# Reading an antibody interface with a barstar-domain protein, swap by swap

The target, a barstar (barnase inhibitor) domain-containing protein from Streptomyces: MTLDPQPLAPALASAEEAGWTTVRLDLDGVRSKAALMRRCAAALRVPEWFGGNWDALADALIDLSWLPDAPGRLLAVTSWRGYAAERAEDWETLGEVLEEAVDFWRGQRGAPPLTVVLAG

The starting antibody Fv: VH: EVQLVQSGAEVKKPGASVKVSCKASGYTFTSDLMHWVRQAPGQGLEWIGGIVPERGIAYYRRKFQGRVTMTADTSTSTVYMELSSLRSEDTAVYYCARDRYGDNWWTDPLAYWGQGTLVTVSS VL: DVQVTQSPSSLSASVGDRVTITCRSSQSITGFMRSKLFSWYLHKPGKAPQLLIYDISSLESGVPDRFSGSGSGTDFTLTISSLQPEDFATYYCLQDWLSIYTFGQGTKVEIK

Antibody residues carry HC (heavy chain) or LC (light chain), and residues without a prefix belong to the target. Numbering runs sequentially along each chain. All structures and binding effects were computed with a model, and none was measured.

The site had three parts. CDR-L1 lay against the target's N-terminus, the strand around V116 and the helix bearing E99. CDR-L3 covered the S14 helix and nearby W20. The heavy chain faced the loops around P71 and R109. Each trial was compared with the parent sequence, meaning the best design up to that point.

## 1. LC M33L

LC M33, in CDR-L1, nestled among the target's M1, L3, L98, E99, V102 and V116, and shared a backbone hydrogen bond with V116. Honestly, the leucine mutant looked like a step backward in the prediction, and it was dropped.

The model could not place this variant reliably, so its contacts were unknown. Leucine is also hydrophobic, but the pocket may need methionine's flexible, unbranched shape.

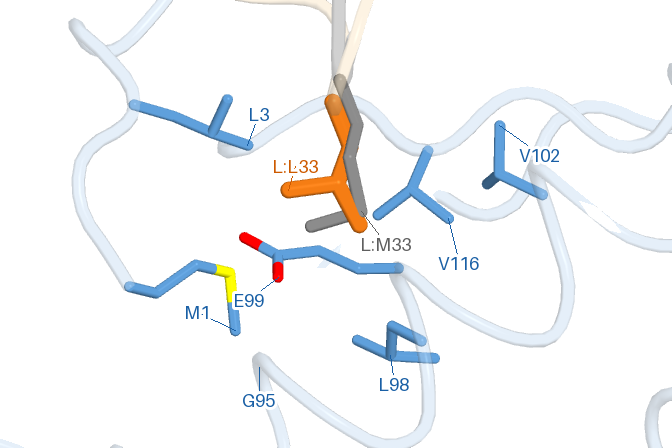
LC M33L among target M1, L3, L98, V102 and V116, with the old side chain gray, the new one orange and target residues blue. In every panel, a dashed line is a polar contact in that particular model; the description keeps to bonds found in a majority of the models.

## 2. LC R34N

Next in the loop, LC R34 leaned on E99, formed a salt bridge with D103 and hydrogen-bonded through its backbone to R106. In the asparagine variant, the predicted hold on the target was essentially unchanged, and the parent sequence stayed.

Asparagine kept the E99 and R106 contacts and made a hydrogen bond to D103, while a few contacts elsewhere disappeared. The salt bridge apparently added little, perhaps because water competes well for surface charges.

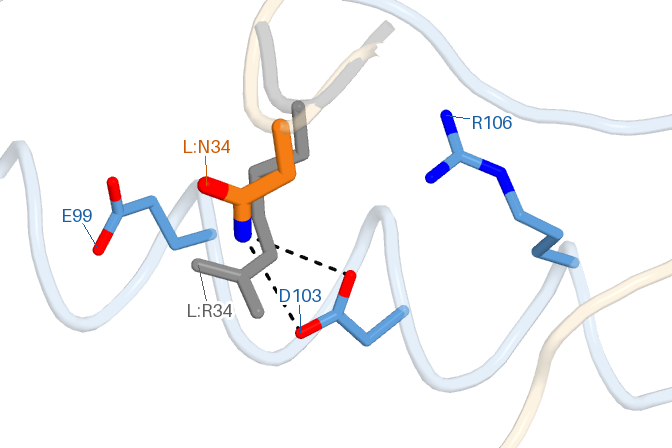
LC R34N beside target E99, D103 and R106.

## 3. HC S31D

HC S31, in CDR-H1, made a backbone-to-backbone hydrogen bond with G110. Swapping in aspartate was predicted to leave a weaker binder, so serine stayed.

No dependable pose emerged. A backbone bond needs no particular side chain, but aspartate's charge or extra bulk may have been awkward so close to the target loop.

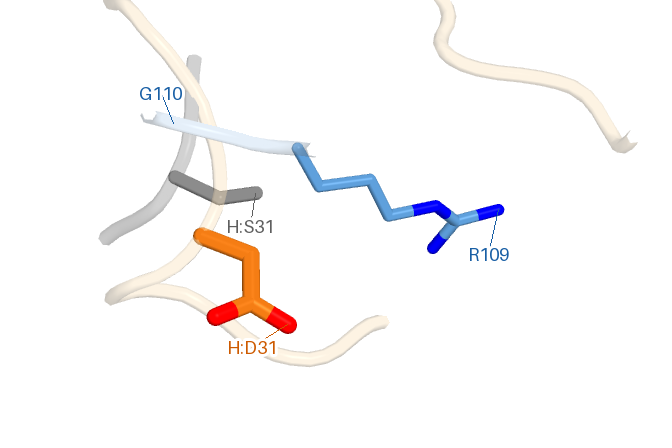
HC S31D beside target R109 and G110.

## 4. LC M33Y

This swap put tyrosine in place of the methionine lodged between the target's N-terminus, helix and strand. With LC M33Y, the antibody ranked below the parent sequence in predicted binding and was set aside.

The pose was again too uncertain to read. Since both a branched side chain and an aromatic ring fared worse, shape probably mattered here beyond hydrophobicity.

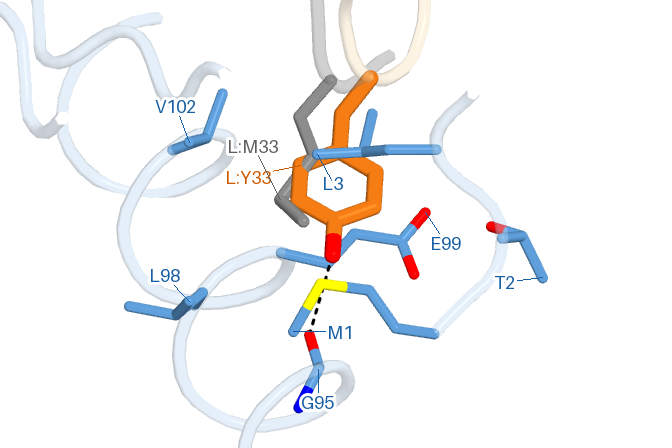
LC M33Y among target M1, T2, L3, G95, L98, E99 and V102.

## 5. HC L33R

HC L33, in CDR-H1, had no consistent contact with the target. Arginine made predicted binding far stronger, and HC L33R entered the parent sequence.

The new side chain hydrogen-bonded to the backbone of P71. Arginine offers reach and hydrogen-bond donors that leucine lacks, and its positive charge may also have suited a loop carrying D69.

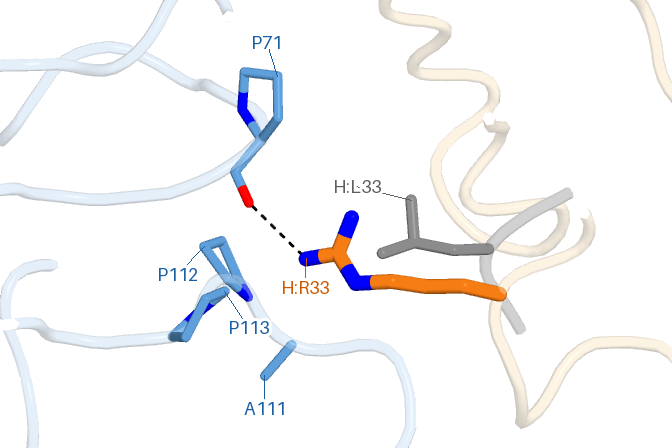
HC L33R with target P71, A111, P112 and P113.

## 6. HC E54V

HC E54, in CDR-H2, also lacked a regular partner on the target. Valine made modelled binding no different and was not kept.

It only grazed G110, suggesting a position too peripheral for either charge or hydrophobicity to count.

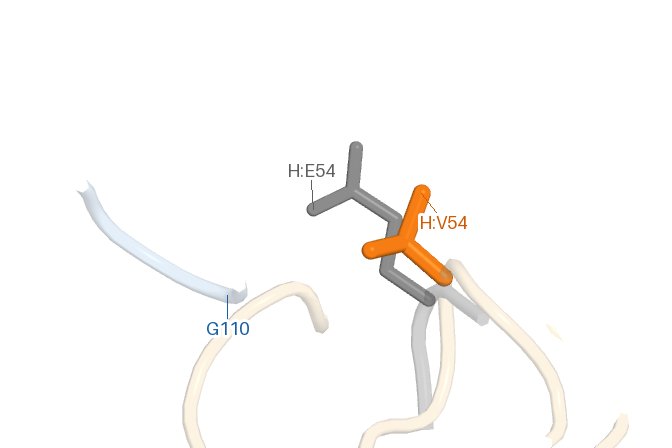
HC E54V near target G110.

## 7. LC D96K

This swap reversed the charge of LC D96, a CDR-L3 residue with no lasting target contact. The mutant looked like a step backward in the model, so aspartate stayed.

Lysine brought a positive charge near R106. Elsewhere, HC R61 and HC R62 gained salt bridges to E17 and E16 respectively, but the hydrogen bonds from HC R33 to P71 and LC L98 to W20 were lost. Repulsion may have shifted the antibody at a cost the new contacts did not repay.

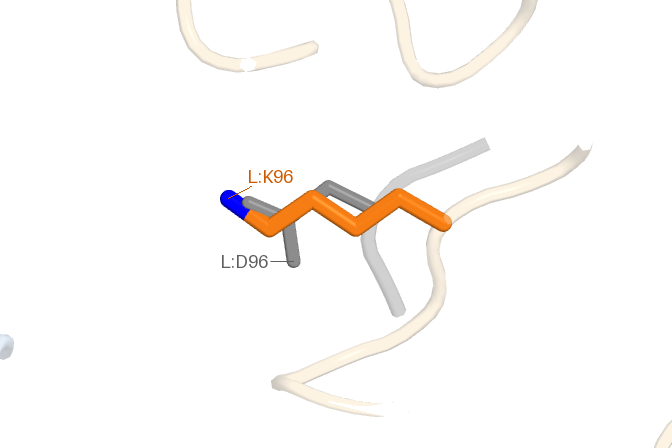
LC D96K, with no target residue close enough to draw.

## 8. LC L98S

LC L98, in CDR-L3, rested against S14, A15, W20 and T115, and its backbone hydrogen-bonded to W20. In the serine variant, the computed hold on the target was weaker, and leucine was retained.

Serine kept only the packing against W20, and neighbouring LC W97 lost its hydrogen bond to S14. A small polar side chain probably left the space between helix and strand underfilled.

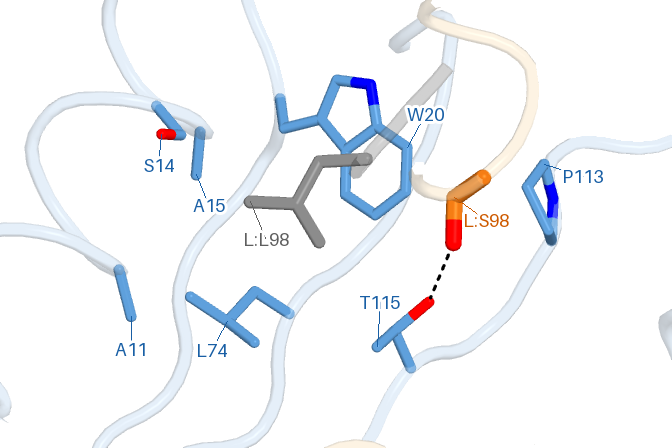
LC L98S among target A11, S14, A15, W20, L74 and T115.

## 9. LC S28T

LC S28, in CDR-L1, just brushed Q6. Swapping in threonine was predicted to leave an equally good binder, and the parent sequence stood.

Threonine met Q6 just as lightly, while LC L98 lost contact with T115. The extra methyl group likely had little to press against.

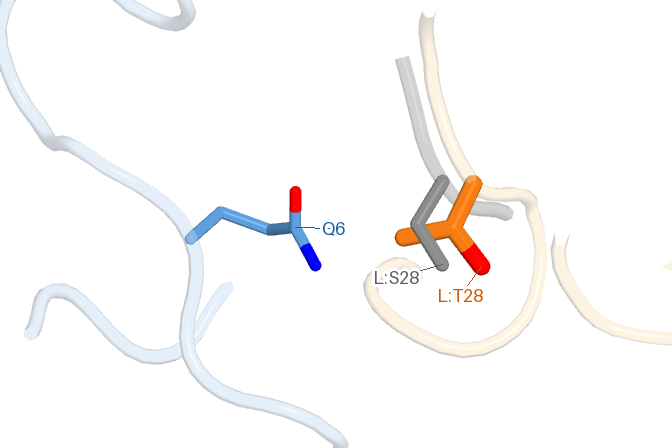
LC S28T near target Q6.

## 10. HC T107D

HC T107, in CDR-H3, made glancing contact with R106. The computed verdict on aspartate was that it was inconsequential, so threonine stayed.

The contact remained marginal and no salt bridge formed. Opposite charges probably needed better geometry than this position offered.

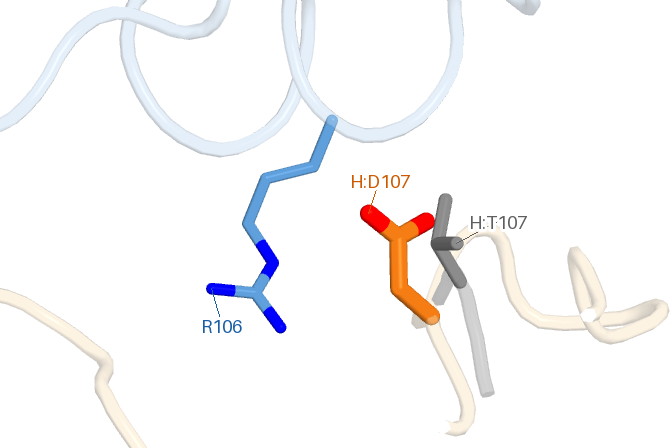
HC T107D near target R106.

## 11. HC Y59T

HC Y59, in CDR-H2, lay against P71. With threonine, the antibody ranked alongside the parent sequence in predicted binding, and the swap was not adopted.

Threonine only skimmed A18 and P71, HC W106 came away from R106, and HC R33 lost its hydrogen bond to P71. The ring thus seemed dispensable, and that hydrogen bond alone probably did not explain the large gain in trial 5.

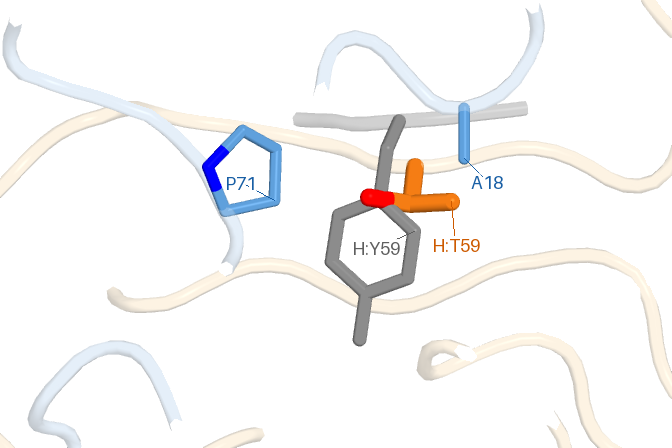
HC Y59T beside target A18 and P71.

## 12. HC S31G + HC R98K

HC S31 bonded to the backbone of G110, while HC R98, in CDR-H3, sat near the similarly charged R109. Together the swaps made predicted binding no different, and neither was kept.

Glycine preserved the backbone bond, and lysine preserved the proximity of positive charges. Alongside trial 3, this suggested that HC position 31 accepts small, neutral residues, although paired swaps can mask each other.

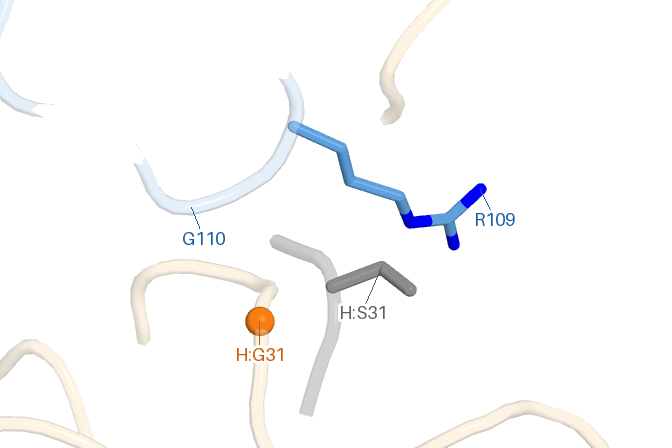
HC S31G beside target R109 and G110.

## 13. HC W105Y + LC R34G

In the parent sequence, HC W105 of CDR-H3 rested on G107, and LC R34 touched E99 and formed its salt bridge with D103. Honestly, the double mutant looked like an improvement in the prediction, and both swaps were carried forward.

Tyrosine still rested on G107. Glycine gave up the salt bridge and only brushed V102, R106, L114 and T115. LC F32 gained packing against Q6 and A11, and LC S99 gained a hydrogen bond to W20, while LC T30 lost one to D4. Glycine may have let CDR-L1 settle differently, but neither swap was tested alone, so neither can take the credit.

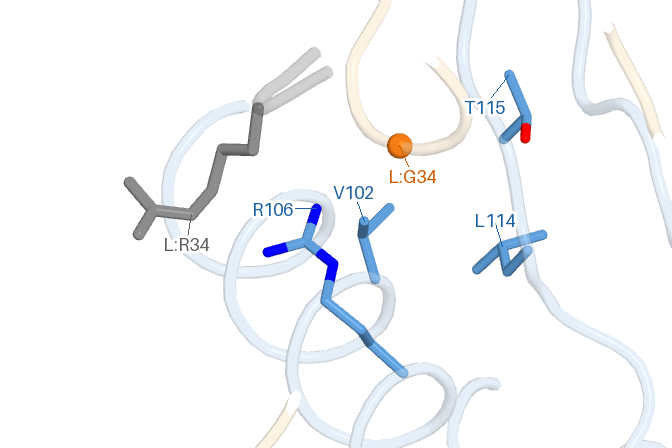
LC R34G near target V102, R106, L114 and T115, with the old binder laid onto the new pose.

## 14. HC R33E + HC Y59I

Both original residues met P71, HC R33 by a hydrogen bond and HC Y59 by packing. In this variant, the predicted hold on the target was far weaker, and the pair was rejected.

Glutamate found no stable contact, whereas isoleucine packed against A18 and P71. Among other shifts, HC I57 lost touch with D69. The charge reversal was the likelier cause, since glutamate cannot donate arginine's hydrogen bond and HC position 59 had tolerated threonine. This trial did not separate the two, however.

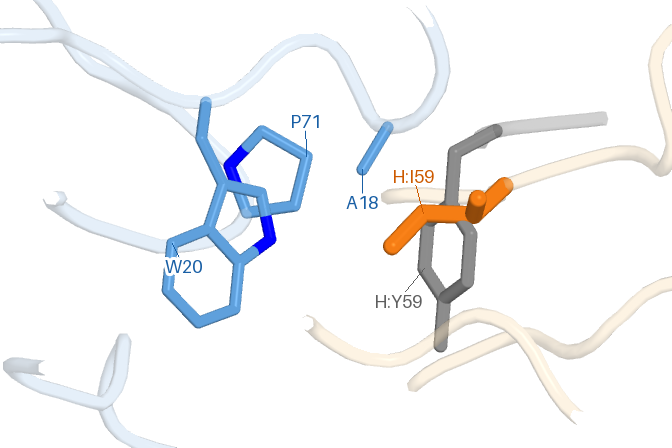
HC Y59I with target A18, W20 and P71.

## 15. HC I57F + HC Y101D

HC I57, in CDR-H2, lay along D69, A70 and P71, and HC Y101, in CDR-H3, leaned on R109. Swapping in the pair was predicted to leave a weaker binder, so the parent sequence stayed.

Aspartate added a salt bridge with R109, but phenylalanine lost the D69 contact. Hydrogen bonds from HC Q65 to E17 and LC S99 to W20 also vanished. The new ring may have fitted poorly, or the salt bridge may have been a poor trade for tyrosine's broad surface.

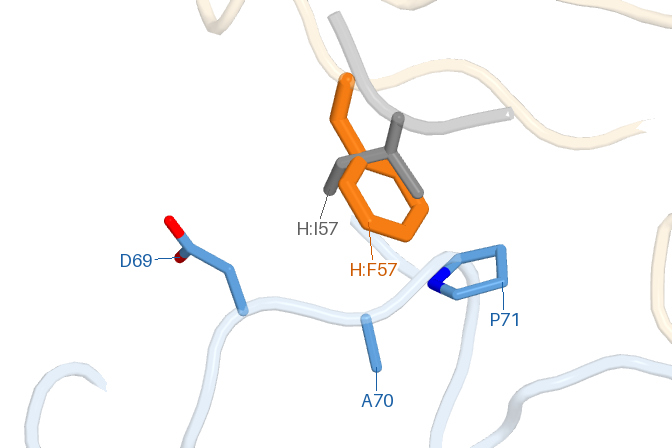
HC I57F beside target D69, A70 and P71.

## 16. LC W97H

LC W97, in CDR-L3, hydrogen-bonded to S14. The computed verdict on histidine was strongly beneficial, and the swap was kept.

Histidine preserved that bond and also packed against S14. Farther away, HC R55 gained a hydrogen bond to the G110 backbone, HC Y59 reached A18, and HC R62 formed a salt bridge with E16, although LC L98 lost A15. The smaller ring plausibly let the antibody sit more snugly against the helix.

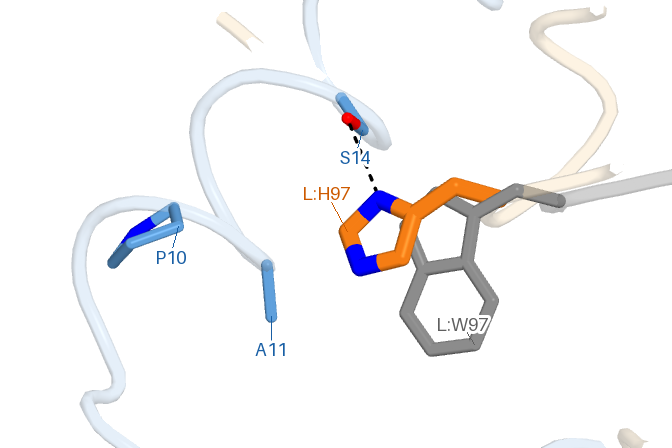
LC W97H beside target P10, A11 and S14.

## The resulting design

The best design combined HC L33R + HC W105Y + LC R34G + LC W97H. It ranked far above the start in predicted binding, and its interface was modelled with confidence.

Its sequence: VH: EVQLVQSGAEVKKPGASVKVSCKASGYTFTSDRMHWVRQAPGQGLEWIGGIVPERGIAYYRRKFQGRVTMTADTSTSTVYMELSSLRSEDTAVYYCARDRYGDNYWTDPLAYWGQGTLVTVSS VL: DVQVTQSPSSLSASVGDRVTITCRSSQSITGFMGSKLFSWYLHKPGKAPQLLIYDISSLESGVPDRFSGSGSGTDFTLTISSLQPEDFATYYCLQDHLSIYTFGQGTKVEIK

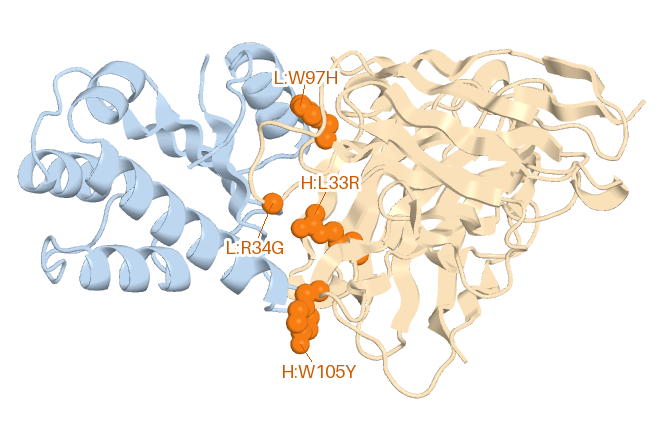
The final complex, with the target pale blue, the binder pale orange and side chains that differ from the start as orange spheres.

## What this target wants

On the light chain, the predictions favored two hydrophobic anchors: flexible LC M33 in the pocket by V102 and V116, and LC L98 beside W20. They preferred compact LC H97 to tryptophan against S14, and supported LC G34 with HC Y105 as a pair.

On the heavy chain, they favored long, positive HC R33 facing the P71 loop, and a small neutral residue at HC position 31. HC I57 and HC Y101 were best left in place, on evidence from a joint swap. HC positions 54, 59 and 107 and LC position 28 tolerated the single swaps tried.

The predictions argued against leucine or tyrosine at LC position 33, serine at LC position 98, lysine at LC position 96, and an acid at HC position 31 or, probably, 33. Salt bridges were a poor guide on their own, since designs gained them and ranked lower, or lost one and ranked higher.